Designing a minibinder against a TrmB domain protein

The target is a protein containing the N-terminal domain of the transcription regulator TrmB.

Target sequence: MKGKRIHVADTLISLGLGRPVARTLAYLNTVYEATSYELGTVTGLPQPEVSIVMRQLKEHDWINEREEKKQGKGRPYKIYTLKVGFKDIITQLENQQRNAVEEVQARIKRLKELGK

The starting binder has 66 residues: HLTRQERIGRLFEAARQAVEQAAREKGLSEDELFEAYARLRRAVLDNADDVEATRRRLEEIVREVQ

The two are predicted to dock like this:
Amino acid sequence: MKGKRIHVADTLISLGLGRPVARTLAYLNTVYEATSYELGTVTGLPQPEVSIVMRQLKEHDWINEREEKKQGKGRPYKIYTLKVGFKDIITQLENQQRNAVEEVQARIKRLKELGK
Amino acid sequence: HLTRQERIGRLFEAARQAVEQAAREKGLSEDELFEAYARLRRAVLDNADDVEATRRRLEEIVREVQ
């Protein structure tokens, strides 16, 4: 189990995601939903770092977040689900990489023209 | 009484377990198993919380892996 998620996470990292984000996303693909506690346990991240990761995923618009009330206490906890397909995430990351390469190449071409 | 979301979640988890069992029995590659997970996710997203449509699609995916 752990080795399979590491392989996928390595691919996501090569596409530009930070390692904690990539590992969290790879796990989310295998489950219907996860609590912040579950994510911390699986990834080994402290809860403040889990919050940072989930904010990043939220900014990509890849996850839904909801609150659930604990029995007897009333203090809610966060539950997360993927709201996009994993293949769509990969496609978005591939497009971002392609665009970044094109931008660098355009800048290099301009610099070469200036040096003439 | 379970909500629609709770019922879909249980269906997803049952399908996941069946996929994982089939993967062990047939020796699916890591990529094949991950693709199966992605197909299960797509089934839930495409069916807009329609429990019966979701169940049918999830069962179809499991049969294809088996």
């Amino acid at each position: 189990m752990k080795g399979k998620r590491i392989h996928v996470a390595d691919t996501l990292i090569s596409l530009g995601l930070g390692r904690p984000v990539a590992r969290t996303l790879a796990y989310l693909n295998t489950v219907y939903e996860a609590t912040s506690y579950e994510l911390g346990t699986v990834t080994g991240l402290p809860q403040p770092e889990v919050s940072i990761v989930m904010r990043q995923l939220k900014e990509h618009d890849w996850i839904n977040e909801r609150e659930e009330k604990k029995q007897g206490k009333g203090r809610p906890y966060k539950i997360y689900t993927l709201k996009v397909g994993f293949k769509d995430i990969i496609t978005q990351l591939e497009n971002q990489q392609r665009n970044a390469v094109e931008e660098v190449q355009a800048r290099i071409k301009r610099l070469k023209e200036l040096g003439k | 009484h379970l909500t629609r979301q709770e019922r879909i979640g249980r269906l997803f988890e049952a399908a996941r377990q069946a996929v994982e069992q089939a993967a062990r029995e047939k020796g699916l590659s890591e990529d094949e198993l991950f693709e199966a997970y992605a197909r299960l996710r797509r089934a839930v997203l495409d069916n807009a919380d329609d429990v019966e449509a979701t169940r049918r699609r999830l069962e179809e995916i499991v049969r294809e892996v088996q």

The site takes in target loop residues R5 to H7, V31, Y32 and K83 to G85, helical residues V8, A26, L28 to T30 and F86 to D88, and strand residues R66, E68 and L82. Binding was never measured, and every structure and effect described here is computed.

What does R41D do in the binder's second helix?

Prediction: Binding is greatly reduced. The arginine hydrogen-bonds to the backbone of target L28, V31 and Y32 and rests against L82, whereas aspartate yields no reliable complex. A short acid probably can neither reach those backbone groups nor donate hydrogen bonds to them.

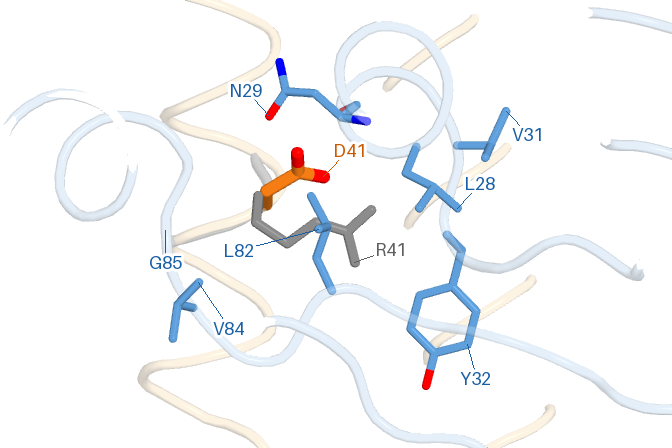
R41D overlaid on the earlier pose, with the old side chain gray, the new one orange and target residues including L28, V31, Y32 and L82 blue. Here and below, any dashes link polar atoms that lie close in one sampled model; the text goes by what most predictions agree on, which may be fewer bonds.

How does A38S fare in the same helix?

Prediction: Binding is improved. Alanine only grazes target N29, but serine hydrogen-bonds to it, and binder F34 gains packing against target A26 and T30. The hydroxyl seems to supply a polar partner while adding little bulk. This variant becomes the working design.

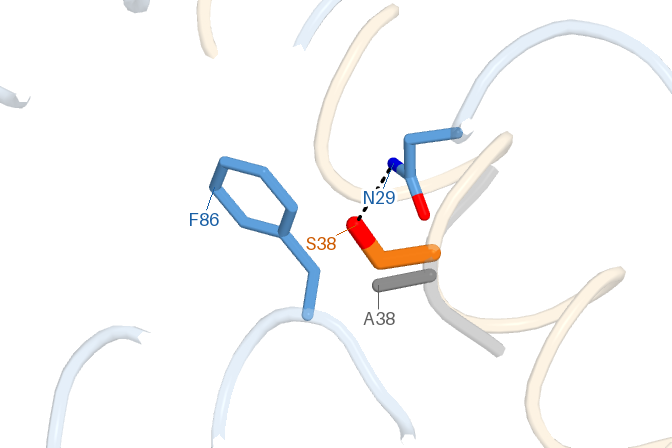
A38S beside target N29 and F86.

What follows from the charge reversal E30R?

Prediction: It is highly damaging. The binder's glutamate lightly touches target R5 and H7, and with arginine the model cannot place the binder with confidence. Repulsion from this basic stretch of the target is a plausible cause.

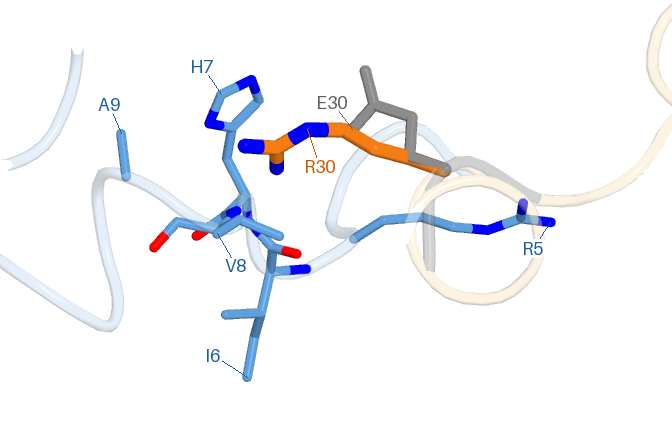
E30R overlaid on the earlier pose, near target R5 to A9.

What happens with S38R+L45Y?

Prediction: Binding is sharply reduced. Binder S38 hydrogen-bonds to target N29 and binder L45 lies against target K83 and V84, but enlarging both leaves no dependable pose. Either replacement could be crowding the interface.

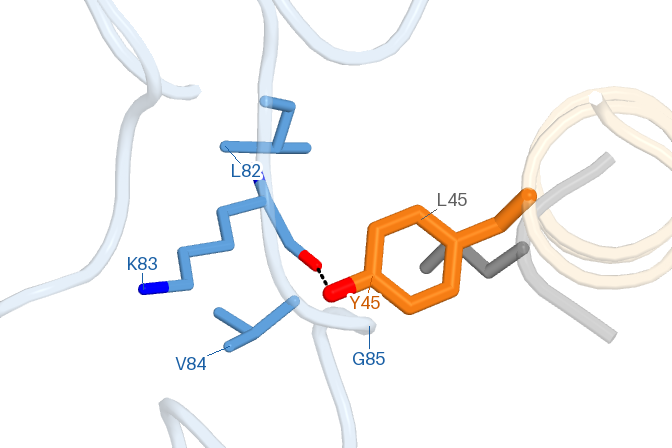
L45Y beside target L82 to G85.

What is the effect of E30I?

Prediction: The replacement is damaging. Isoleucine keeps no steady contact where glutamate brushed target R5 and H7, and binder F34 loses its packing on target A26 and T30. Removing the charge may loosen this end of the helix from the target.

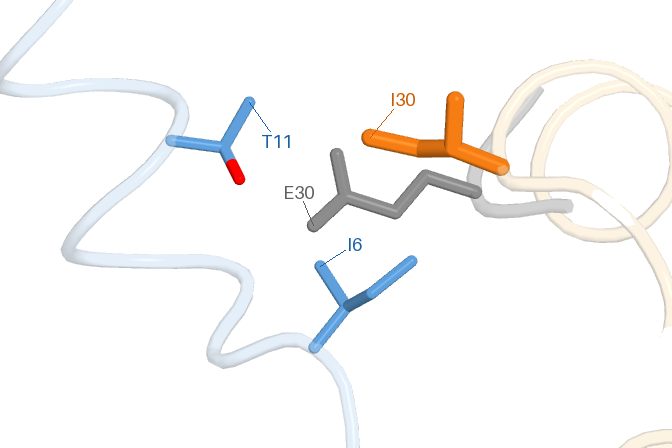
E30I near target I6 and T11, with the old binder overlaid on the new pose.

How does E30D+Y37K compare with the working design?

Prediction: Binding is reduced. The aspartate settles against target K4, and lysine still meets target T30, as tyrosine did. Binder R41, however, loses its hydrogen bond to the target's L28 backbone and its contact with L82. This pair alone cannot show which replacement is responsible.

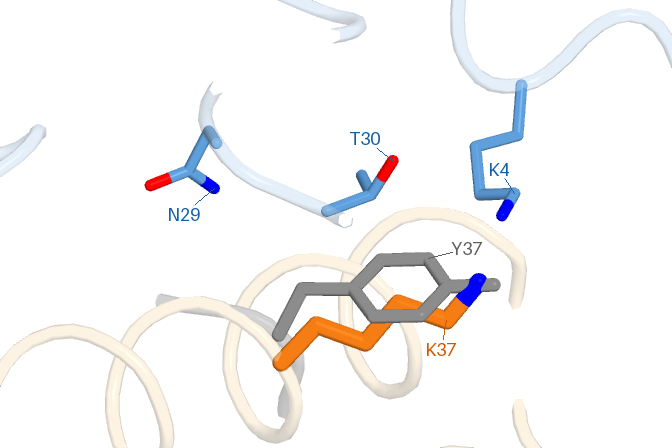
Y37K with target K4, N29 and T30.

What comes of L45W?

Prediction: It is severely damaging. Leucine fits against target K83 and V84, while tryptophan gives no trustworthy docking. The double ring is probably too large for the space beside this loop.

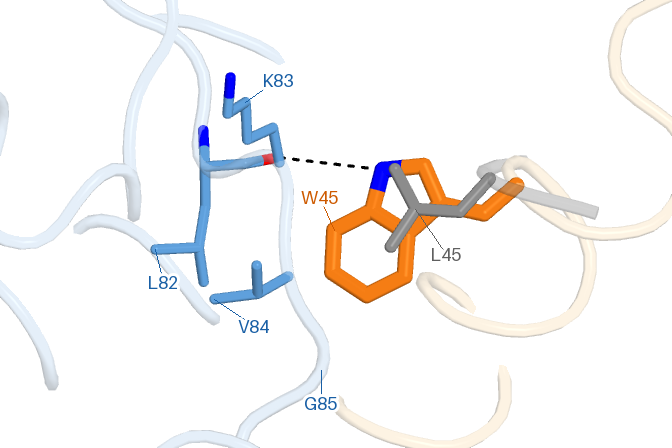
L45W beside target L82 to G85.

How does the binder respond to E30V+Y37E?

Prediction: Binding is reduced by a wide margin. Valine only skims target K4, and the new glutamate trades tyrosine's packing on target T30 for a faint touch on N29. Binder R16 gains contact with target T30, but binder F12 loses it, and binder F34 leaves target A26 and N29. The pair appears to unsettle the aromatic packing.

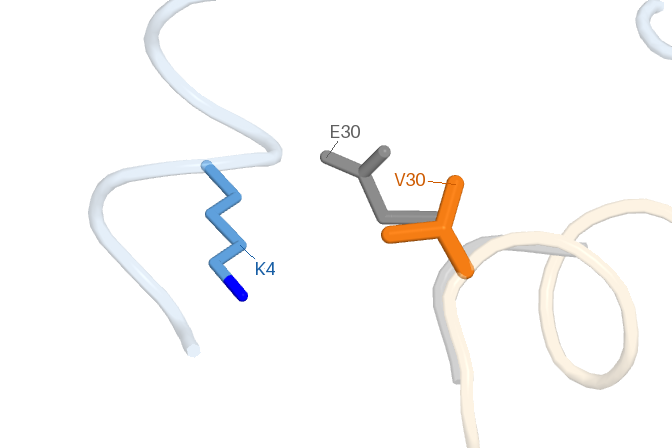
E30V near target K4, with the old binder overlaid on the new pose.

What about S29G+L45F?

Prediction: The pair is very damaging, and no convincing complex forms. Binder S29 sits in a loop without steady target contact, while binder L45 packs against target K83 and V84. Ring bulk at 45 would fit the tryptophan result, though glycine could also make the loop too flexible.

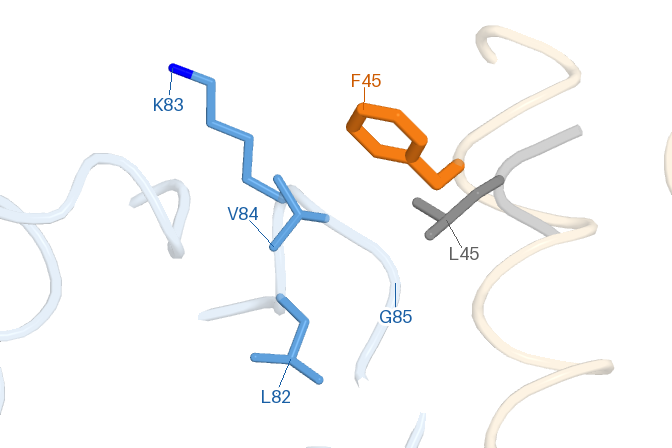
L45F beside target L82 to G85.

What does F12I do in the first helix?

Prediction: Binding is greatly reduced. The phenylalanine lies across target T30, V31 and Y32, and with isoleucine the binder's placement becomes uncertain. A smaller, branched side chain probably cannot cover the same surface.

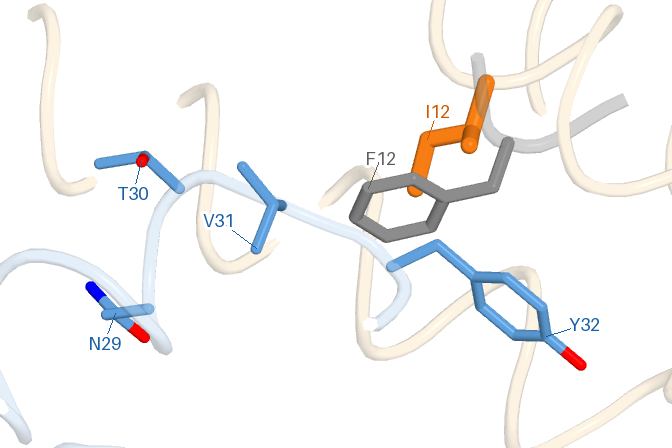
F12I facing target N29 to Y32.

What is the result of F12Y+E30L?

Prediction: The combination is highly damaging, with no reliable pose. It adds a hydroxyl to the ring that meets target T30 to Y32 and removes the acid near target R5 and H7. Since losing that acid is costly elsewhere, tyrosine cannot be judged separately.

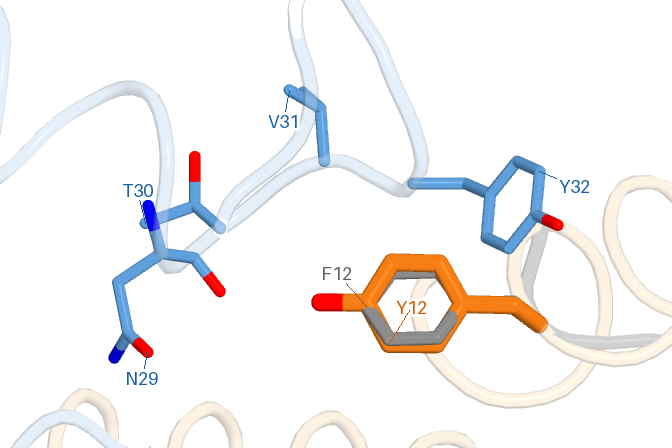
F12Y overlaid on the earlier pose, facing target N29 to Y32.

How does R16W+E35I turn out?

Prediction: Binding is steeply reduced, and the model settles on no clear arrangement. In the working design, binder R16 grazes target T30 and V31, and binder E35 forms a salt bridge with target K87. Losing that bridge, adding a bulky ring, or both could explain the drop.

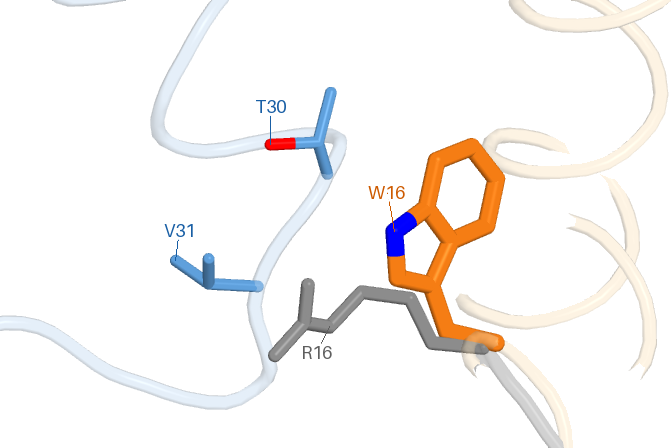
R16W overlaid on the earlier pose, near target T30 and V31.

And F12L?

Prediction: This replacement is severely damaging. Phenylalanine's packing on target T30, V31 and Y32 gives way to an uncertain pose. Leucine and isoleucine are both hydrophobic, so the ring's flat shape and size seem to matter.

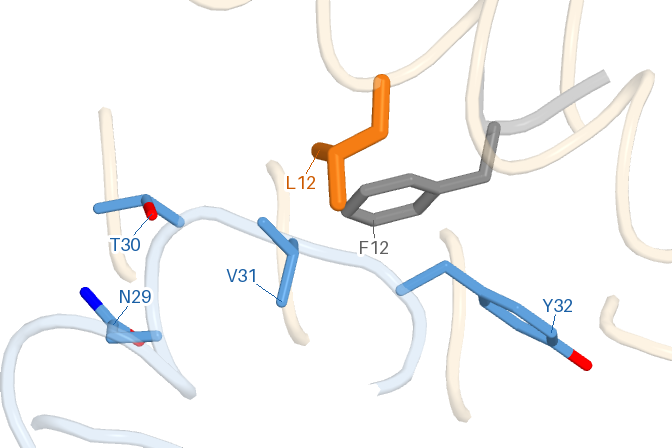
F12L facing target N29 to Y32.

What changes with Y37S?

Prediction: Binding is reduced. Serine touches target T30 just as tyrosine does, so the contact partners do not explain the loss. The larger ring may simply bury more surface.

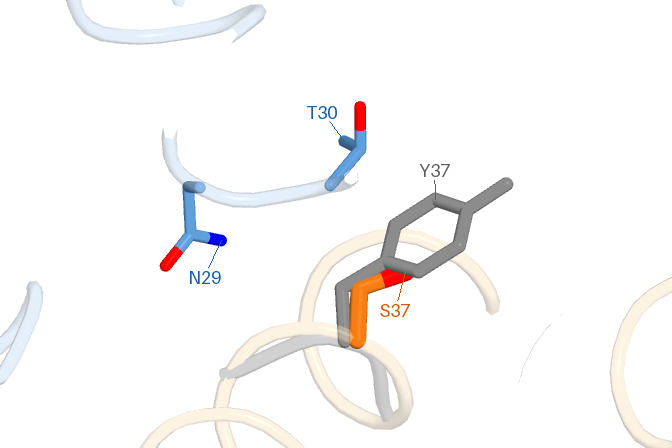
Y37S beside target N29 and T30.

What does E30D do alone?

Prediction: Binding is essentially unchanged. The shorter acid rests against target K4 instead of brushing R5 and H7, so it keeps a negative charge near basic residues. This points to Y37K as the likely cost in the earlier pair. The working design retains glutamate.

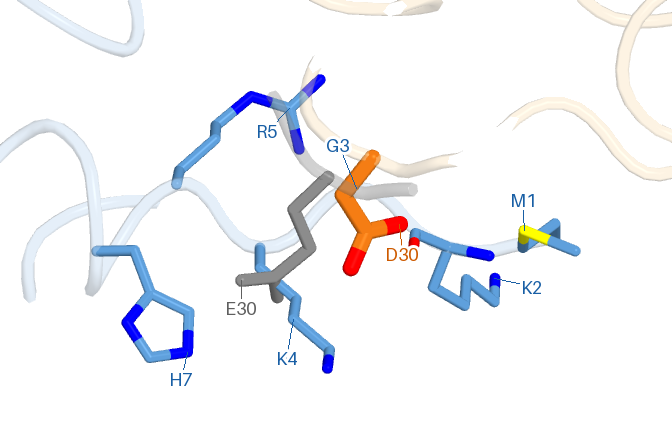
E30D near target residues including K4, R5 and H7.

What happens with E30Q?

Prediction: It is strongly damaging. Glutamine is nearly the size of the glutamate beside target R5 and H7, yet it gives no dependable complex. With aspartate tolerated and arginine and isoleucine damaging, negative charge looks like the requirement.

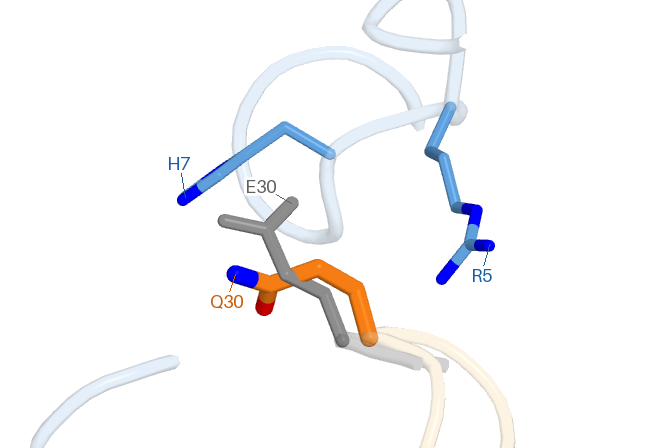
E30Q overlaid on the earlier pose, near target R5 and H7.

How does R42Y affect the second helix's contacts?

Prediction: The replacement is advantageous. Arginine forms a salt bridge with target D88. Tyrosine instead packs against target G85, K87 and D88, hydrogen-bonding to the backbone of all three and to the D88 side chain. This closer fit at the start of a target helix apparently outweighs losing both the bridge and binder F12's contact with target T30. R42Y joins the working design.

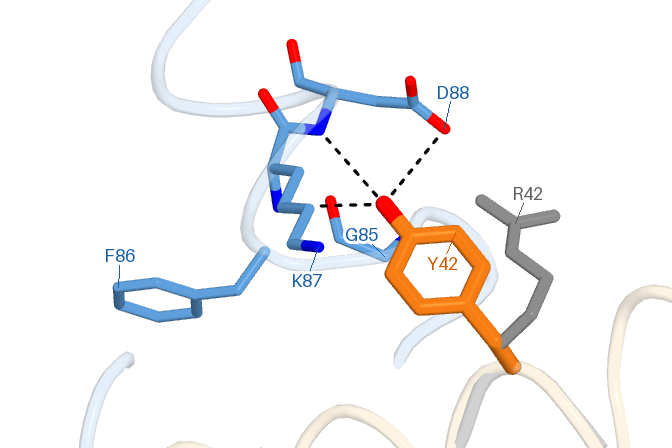
R42Y beside target G85 to D88.

What does Q5R+R41K bring?

Prediction: Binding is improved, and both replacements are kept. Where glutamine grazed target Y32, the binder's new R5 packs against it and hydrogen-bonds to it through the backbone. It also contacts target R66, despite their like charges. Lysine at 41 preserves the hydrogen bonds to the target's L28 and V31 backbone and the packing on L82, and adds contact with N29. Binder F12 regains target T30. Neither replacement can be credited separately.

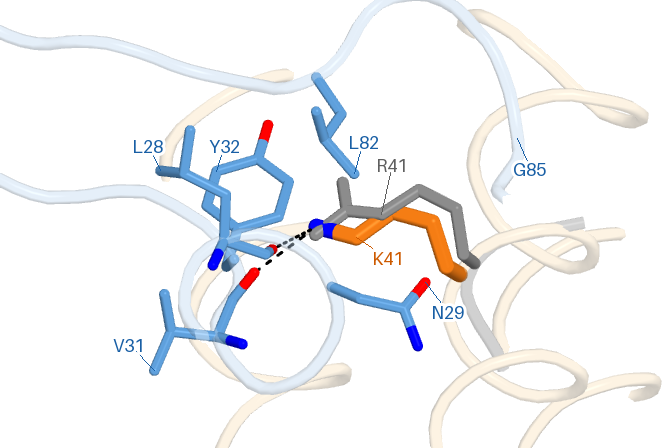
R41K among target L28, N29, V31, Y32, L82 and G85.

The best design overall carries Q5R+A38S+R41K+R42Y. Its interface is modelled with confidence, and its predicted binding is greatly improved over the start.

Final sequence: HLTRRERIGRLFEAARQAVEQAAREKGLSEDELFEAYSRLKYAVLDNADDVEATRRRLEEIVREVQ

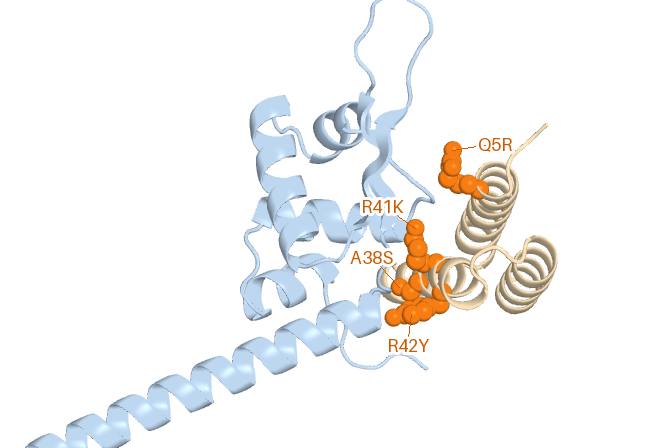
The final complex, with the target pale blue, the binder pale orange and side chains that differ from the start as orange spheres.

The predictions favor a binder that covers target T30 to Y32 with phenylalanine at position 12, supported by binder I8, R5 and Y37. In the second helix, binder F34 spans target V8, A26, N29, T30 and F86, and a leucine at 45 suits target K83 and V84.

Around this packing, the favored polar groups are a small hydroxyl at 38 for target N29, a long basic side chain at 41 for the target's L28 and V31 backbone, and tyrosine at 42 for target G85 to D88. Position 30 calls for an acid. In the final model its glutamate forms a salt bridge with target R5, while binder D31 hydrogen-bonds to the target's I6 backbone.

The predictions argue against neutral or positive side chains at binder position 30, aspartate at 41, aliphatic replacements at 12, giving up the ring at 37, and tryptophan at 45. Smaller aromatic rings at 45 are also suspect, though they appear only in paired replacements.